# Substitutions in a nanobody directed at a Bacillales DUF4176 domain-containing protein

Target, DUF4176 domain-containing protein: MTVRFNTTALHIGEDLLPIGSVVRMEGVEPNIMIYGRKQSGIGGGDRVWDYVGCPYPQGHLSSDTNLFFDHEHIRELIFKGLETAGEIELRKELRRLTAEKN

Starting nanobody: EVQLQESGGGLVQAGGSLRLSCAASGSISKYFQVGWYRQAPGKQREVVAVIFAFDFIYYVDSVKGRFTISRDNAKNTVYLQMNSLKPEDTAVYYCNVIKGGPGLSTEWGKGTLVTVSS

Modelled complex:
């Protein structure tokens, strides 16, 4: 029995992705799950990155296994995280706060 | 900054074997991703084999069962054992690391040429 799927690639869009989103980036072989947004990395100076992620499905174990990156680094959205009213409101607040600090 | 130096390339007949080494100037035990890419003339660079977080290993389908990646953290060295070589494996092989943390810090070696004659 052959199952056919009509799949549409998930749109990355321009808004910050929710935590729990799973993405792929060029040259990074594991899938990356976003677990933080608008954060500075230890040893990365004052720069604020759009995302911090960990390998999926392995998860976060240490600072050695996380990546900080920006929206423009994302090549594919595999899974979009849960969007509640609270997440949408937090997304707006994160943009406002980081824009004011810049 | 880590510097990477590949060695072990050369000319080999089809069906033969080679072992590539990549010596790193610093520790590789905590890197997010470490491994091998290759670029054949006129083609885009492609992944060959990588070790990433929690010692998971990925191989491109065309080398599965023929190539084996390993690392020796004490020597800061990554190896690629290439068996049953085919002419289509001819390429420059590059060592690659991605350091965890800010900035997608990617480092590449200078490459080592592997030529597989028919």
């Amino acid at each position: 029995m052959t199952v056919r799927f009509n799949t549409t690639a998930l749109h990355i869009g321009e808004d910050l992705l929710p935590i729990g989103s799973v993405v792929r980036m060029e040259g990074v072989e594991p899938n990356i799950m976003i677990y933080g947004r608008k954060q500075s990395g230890i040893g990365g100076g004052d720069r604020v990155w759009d995302y911090v992620g960990c390998p999926y499905p392995q998860g976060h174990l240490s600072s050695d296994t996380n990546l900080f990156f920006d929206h423009e680094h994302i090549r594919e959205l595999i899974f979009k995280g849960l969007e509640t009213a609270g997440e949408i409101e937090l997304r707006k607040e994160l943009r406002r706060l980081t824009a004011e600090k810049n | 900054e880590v510097q990477l130096q590949e060695s072990g390339g050369g000319l080999v007949q089809a069906g033969g074997s080679l072992r590539l080494s990549c010596a790193a100037s610093g520790s590789i035990s905590k890197y997010f991703q470490v491994g091998w890419y290759r670029q054949a003339p006129g083609k885009q660079r492609e992944v060959v084999a990588v070790i990433f977080a929690f010692d998971f290993i990925y191989y491109v389908d065309s080398v599965k069962g023929r190539f084996t990646i390993s690392r020796d953290n004490a020597k800061n060295t990554v190896y690629l054992q290439m068996n049953s070589l085919k002419p289509e494996d001819t390429a420059v092989y590059y060592c690659n690391v991605i350091k965890g943390g800010p900035g997608l810090s990617t480092e590449w070696g200078k490459g080592t040429l592997v030529t597989v004659s028919s």

The target site comprised loops at Met25–Pro30, Gly41–Gly43 and Gln58–Asn66, strand residues including Ile32, Pro55 and Leu67–Phe69, and helical His73. Residues are numbered sequentially along each chain, without an antibody scheme. All complexes were modeled and all outcomes predicted, with none measured. Each design was built on and compared with the best so far, called the parent.

## 1. L104D

Binder Leu104, in CDR3, packed against target Met25, Leu67 and His73. With L104D in place, the target was predicted to be engaged far worse than by the parent. No reliable complex emerged, plausibly because a carboxylate is costly to bury against largely nonpolar neighbors.

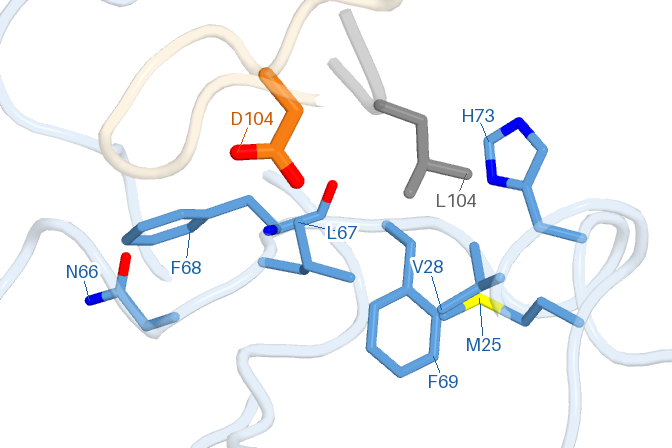
L104D overlaid on the parent's pose near target Met25, Leu67 and His73, with the old side chain gray, the new one orange and target residues blue. Here and below, any dashes link polar atoms that lie close in one sampled model; only those that persist from model to model count as bonds in the text.

## 2. F32L

Binder Phe32, in CDR1, contacted target Val28, Pro30, Ile32, Pro55, Thr65 and Leu67. The F32L variant was predicted to bind about as well as the parent and was not retained. Leucine reached only Pro30, Pro55 and Leu67. New backbone hydrogen bonds, from binder Ala53 to target Gln58 and binder Gly100 to target Asp64, may have offset the lost packing.

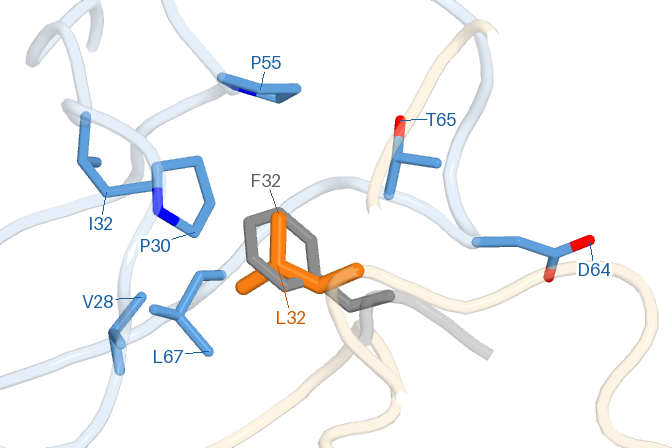
F32L among target Pro30, Ile32, Pro55 and Leu67.

## 3. F54I

Binder Phe54, in CDR2, lay against target Gln58 and Leu61. With F54I, predicted binding ended up about the same, and the parent was kept. Isoleucine touched target Leu61 and Thr65, while contacts around target Glu29 were rearranged. An aromatic ring therefore seemed dispensable here.

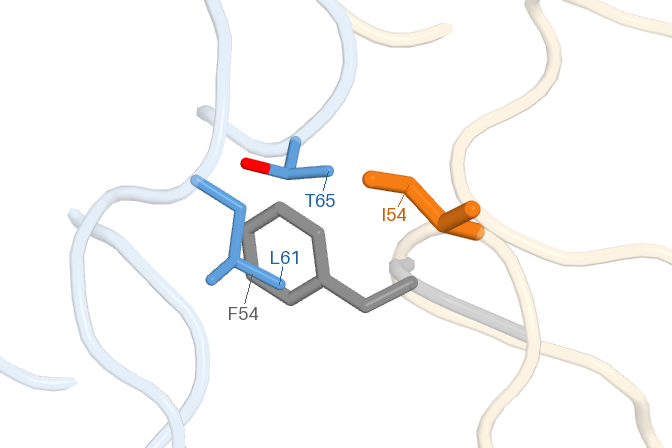
F54I beside target Leu61 and Thr65, with the parent overlaid on the new pose.

## 4. Q33Y

Binder Gln33, in CDR1, hydrogen-bonded to the backbone of target Gly27 and Glu29 and packed against Glu29. Prediction placed Q33Y far below the parent, without a dependable pose. A bulky, rigid tyrosine probably could not reproduce the amide's bonds to this loop.

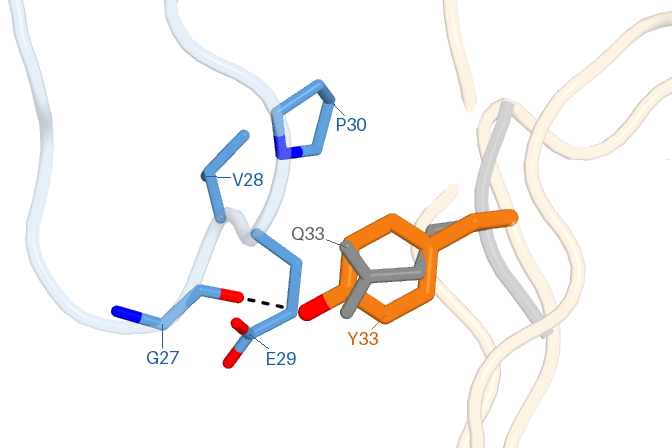
Q33Y beside target Gly27, Val28, Glu29 and Pro30.

## 5. F32L, Q33G and P102V

Binder Phe32 occupied the patch around target Pro55, Gln33 bonded to the target's Gly27 loop, and CDR3 Pro102 touched target Gly41, Gly44 and Trp49. With all three replaced, modeled engagement was far worse than the parent's, and the pose was uncertain. F32L alone had been tolerated on this parent, which pointed to the loss of the Gln33 amide, the loss of proline's rigidity, or the combination.

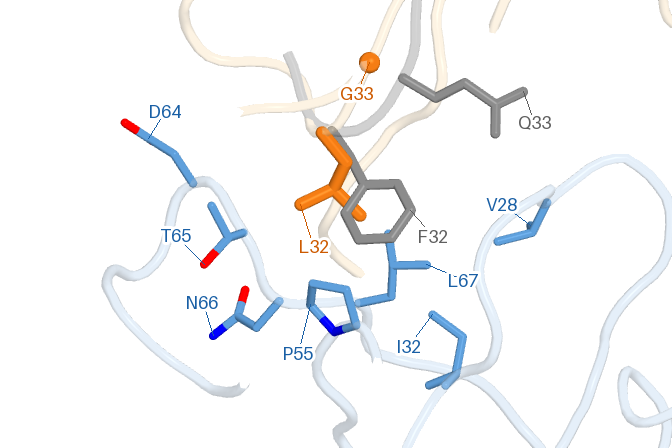
F32L and Q33G overlaid on the parent's pose near target Val28, Ile32, Pro55 and Leu67.

## 6. G101K

Binder Gly101, in CDR3, formed backbone hydrogen bonds with target Asn66 and Phe68. The G101K variant was a stronger predicted binder and became the parent.

Lys101 formed a salt bridge with target Asp64, hydrogen-bonded to the Ser63 backbone and packed on Phe68. Binder Gly100 now bonded to the Phe68 backbone, although binder Tyr37 lost its bond to target Glu29. The gain likely came from a long, positively charged side chain reaching an acidic loop residue while CDR3 kept its backbone pairing.

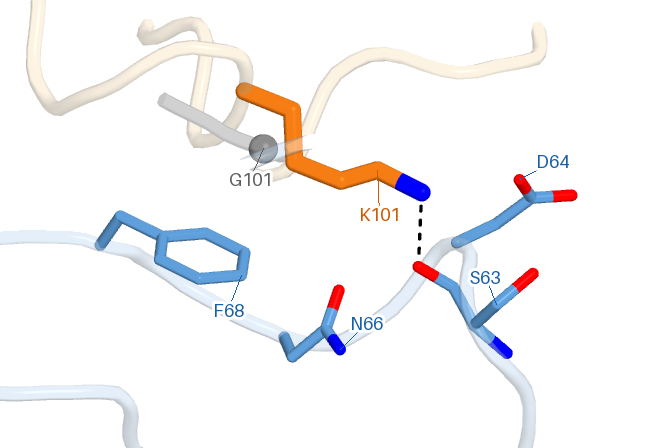
G101K with target Ser63, Asp64, Asn66 and Phe68.

## 7. F52E

Binder Phe52, in CDR2, rested on target Pro30. With F52E, the nanobody was predicted to bind worse. Glutamate still touched Pro30, but binder Phe54 and Phe56 lost contact with target Ser62 and Leu61, respectively. An aromatic face probably suits the proline ring better than a negative charge does, especially near target Glu29.

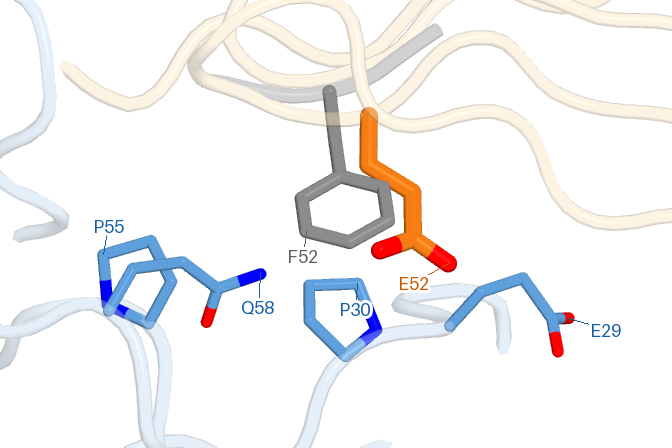
F52E near target Glu29, Pro30, Pro55 and Gln58.

## 8. F32L with Lys101 present

Binder Phe32 still covered the target patch that included Val28, Pro30, Ile32, Pro55 and Leu67. Modeling placed F32L far below the parent this time and yielded no trustworthy pose. The contacts did not explain the difference from design 2. One possibility is that the rearranged CDR3 could no longer compensate for a smaller side chain.

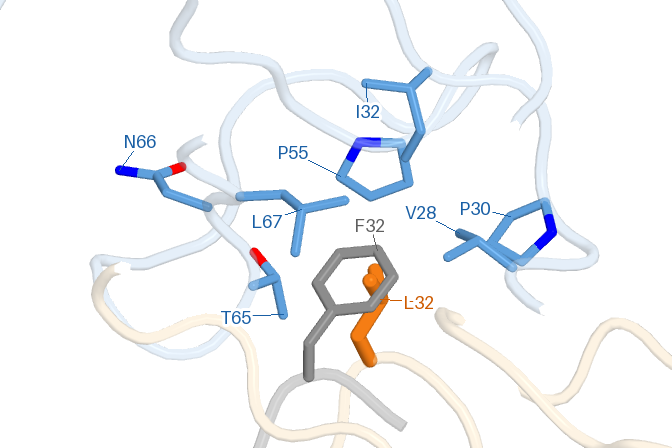
F32L near target Val28, Pro30, Ile32, Pro55 and Leu67.

## 9. I98V, P102R and T106V

In the binder's CDR3, Ile98 packed on target Val28, Pro102 touched target Gly43 and Gly44 and bonded through its backbone to Trp49, and Thr106 had no stable contact. With these substitutions, the target was predicted to be engaged far better, and all were carried forward.

Val98 kept the Val28 contact, Arg102 only grazed target Ile42, Gly43 and Trp49, and Val106 packed on target Gly27. Binder Tyr37 also packed on Gly27, and binder Asn96 bonded to its backbone. Lys101 gave up its Ser63 and Phe68 contacts but gained a backbone bond with target Ile42. A closer fit around Gly27 may have contributed, although no single substitution could be credited.

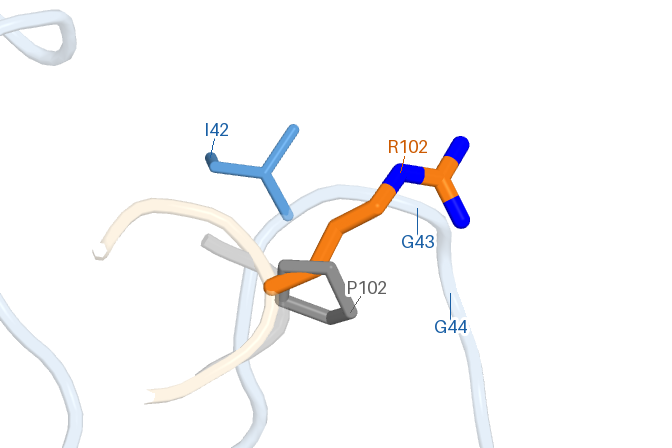
P102R near target Ile42, Gly43 and Gly44.

## 10. L104R

Binder Leu104 now paired with the backbone of target Phe68 and packed on Phe69 and His73. The L104R variant was a far weaker predicted binder than the parent, with no well-defined complex. Both charges had now fared badly here, suggesting that this part of the target favored a nonpolar side chain.

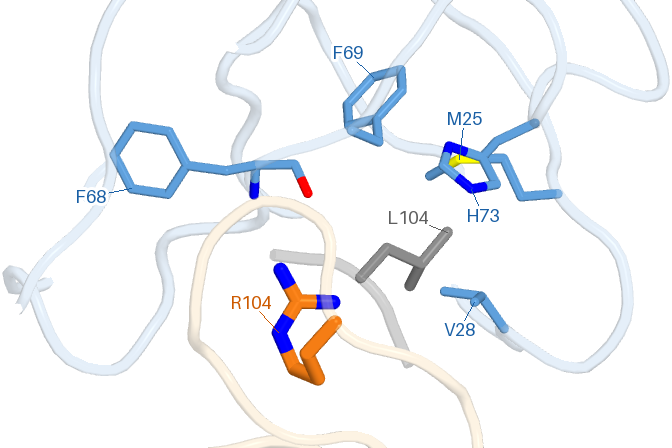
L104R overlaid on the parent's pose near target Met25, Phe68, Phe69 and His73.

## 11. F32L, Y58M and G103R

Binder Phe32 lay in its hydrophobic patch, CDR2 Tyr58 packed on target Glu29, and CDR3 Gly103 brushed target Trp49 and Phe68. After these substitutions, predicted binding was far worse, and no convincing pose was found. F32L might have sufficed, given design 8, but the individual effects were not separated.

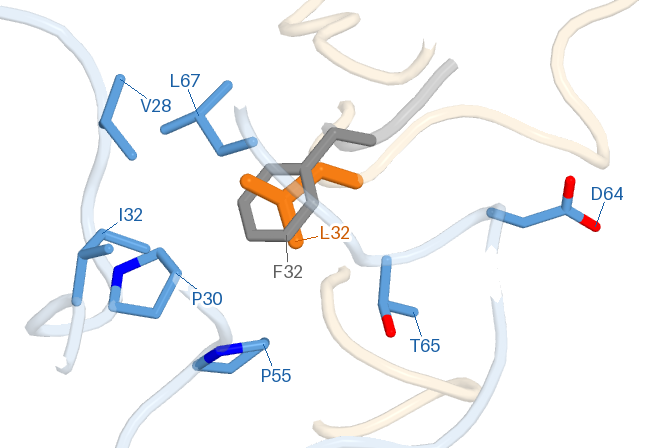
F32L near target Pro30, Ile32, Pro55, Thr65 and Leu67.

## 12. V50N, F52L and G103Y

In CDR2, binder Val50 touched target Glu29 and Phe52 touched target Pro30 and Gln58, while Gly103 lay loosely against target Trp49 and Phe68. Prediction put the variant far below the parent and left its pose unresolved. Poorer nonpolar packing by CDR2, or a large ring crowding the CDR3 loop, could each have contributed.

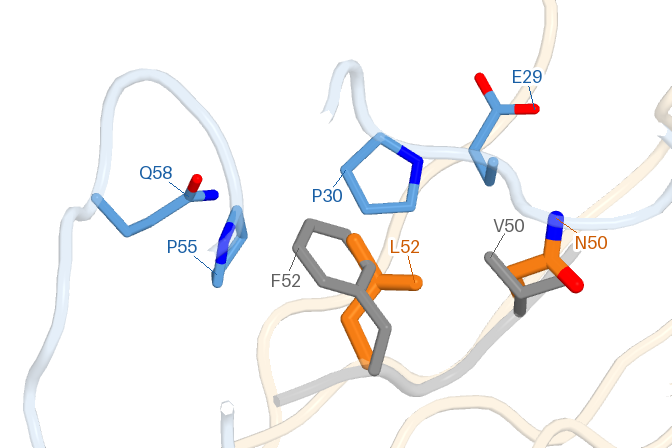
F52L and V50N near target Glu29, Pro30, Pro55 and Gln58.

## 13. F32I, F52G and L104V

Binder Phe32 and Phe52 both contacted target Pro30 and residues around it, and Leu104 packed on target Phe69 and His73. With all three made smaller, modeled engagement was worse than the parent's.

Binder Ile32 touched only target Thr65, and Gly52 made no lasting contact. Val104 preserved the leucine's contacts, including the Phe68 backbone bond, and added target Leu67. The loss thus more likely arose from removing the aromatic rings, although L104V was not tested alone.

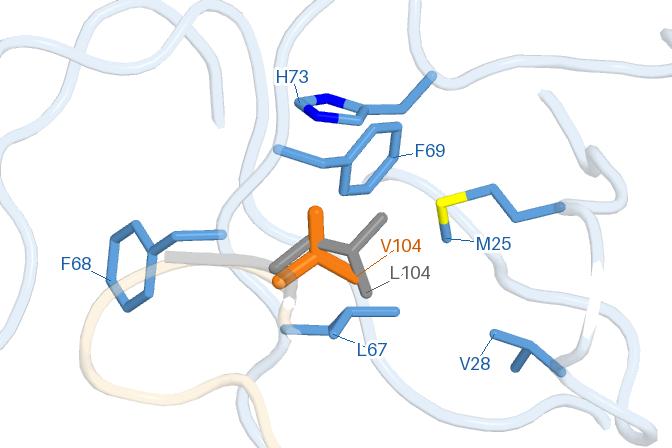
L104V among target Leu67, Phe68, Phe69 and His73.

## 14. Y58H, G100Y and G103S

Binder Tyr58 packed on target Glu29, Gly100 paired with the target Phe68 backbone, and Gly103 made only slight contact. The substituted variant was a far weaker predicted binder and could not be placed reliably. Glycine permits backbone angles that other residues disfavor, so replacing it may have distorted CDR3, though Y58H could also have mattered.

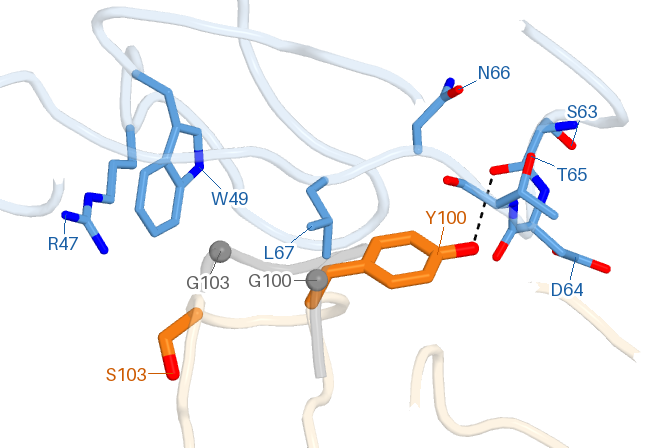
G100Y and G103S near target Trp49, Asp64, Asn66 and Leu67.

## 15. Q33G, A53V and V98I

Binder Gln33 bonded to the backbone of target Gly27 and Glu29, CDR2 Ala53 touched target Thr65, and Val98 touched target Val28. With these changes, predicted binding ended up far worse, with no credible pose. Isoleucine had been accommodated at position 98 in earlier parents, and every design lacking Gln33 had fared badly. The missing amide was therefore a likely, though unisolated, cause.

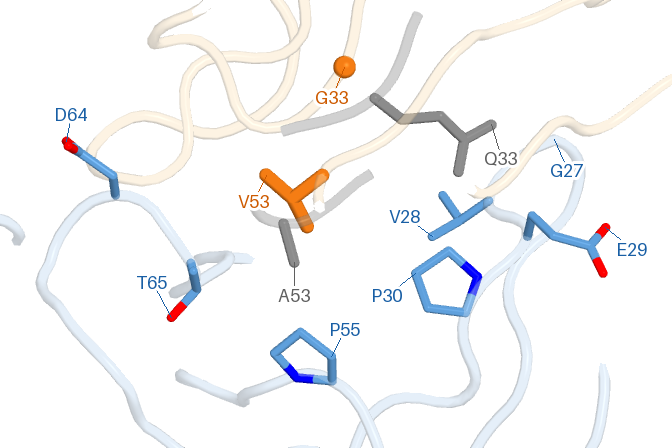
Q33G and A53V near target Gly27, Glu29, Pro30 and Thr65.

## 16. F52L, N96H and G100S

Binder Phe52 packed on target Pro30 and Gln58, while CDR3 Asn96 and Gly100 bonded to the backbone of target Gly27 and Phe68, respectively. Modeling placed this variant far below the parent.

Leu52 only skimmed target Glu29 and Pro30, and His96 scarcely reached Gly27. Ser100 exchanged the Phe68 bond for one to the target Asp64 backbone and packed on Leu67. Binder Phe56 also lost target Gln58 and Leu61. The combined weakening of CDR2 packing and the original hydrogen bonds probably outweighed the new contacts.

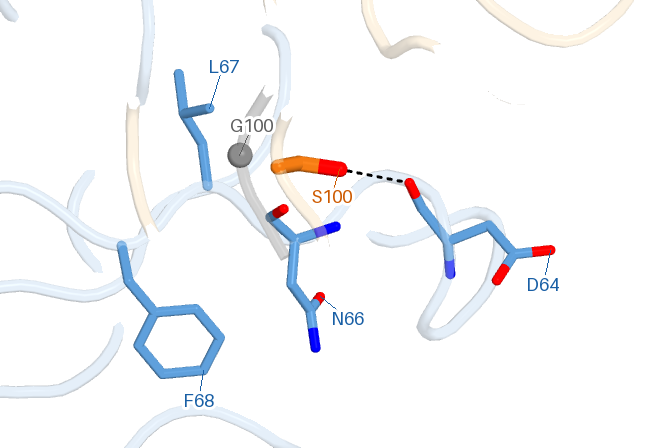
G100S with target Asp64, Asn66, Leu67 and Phe68.

## Final design and the target's preferences

Design 9 was the best overall. It carried I98V, G101K, P102R and T106V, had a confidently modeled interface, and was predicted to bind far better than the starting nanobody.

Final sequence: EVQLQESGGGLVQAGGSLRLSCAASGSISKYFQVGWYRQAPGKQREVVAVIFAFDFIYYVDSVKGRFTISRDNAKNTVYLQMNSLKPEDTAVYYCNVVKGKRGLSVEWGKGTLVTVSS

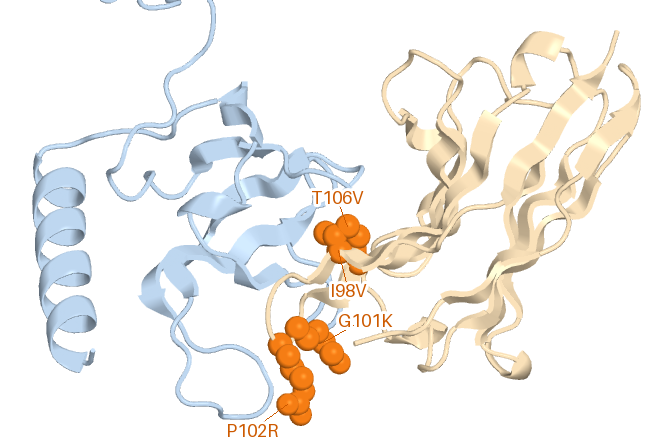
The final complex, with the target pale blue, the binder pale orange and side chains that differ from the start shown as orange spheres.

The predictions favored aromatic side chains at binder positions 32 and 52. Phe32 covered the target's Pro30, Ile32, Pro55 and Leu67 patch, and Phe52 packed on Pro30 and Gln58. Binder position 104 called for an aliphatic residue against target Phe69 and His73, whereas position 54 accepted isoleucine in the starting design.

Among polar contacts, the models favored lysine at binder position 101, paired with target Asp64, and glutamine at 33, bonded to the backbone of target Gly27 and Glu29. In the best design, binder Tyr37, Asn96 and Val106 also surrounded Gly27, while Gly100 and Leu104 paired with the target Phe68 backbone. Val98, Arg102 and Val106 were supported only as a set.

The predictions argued against either charge at binder position 104, glutamate at 52, tyrosine at 33, and a smaller residue at 32 once Lys101 was present. Replacing Gly100 or Gly103 also appeared risky, although these were changed only alongside other positions.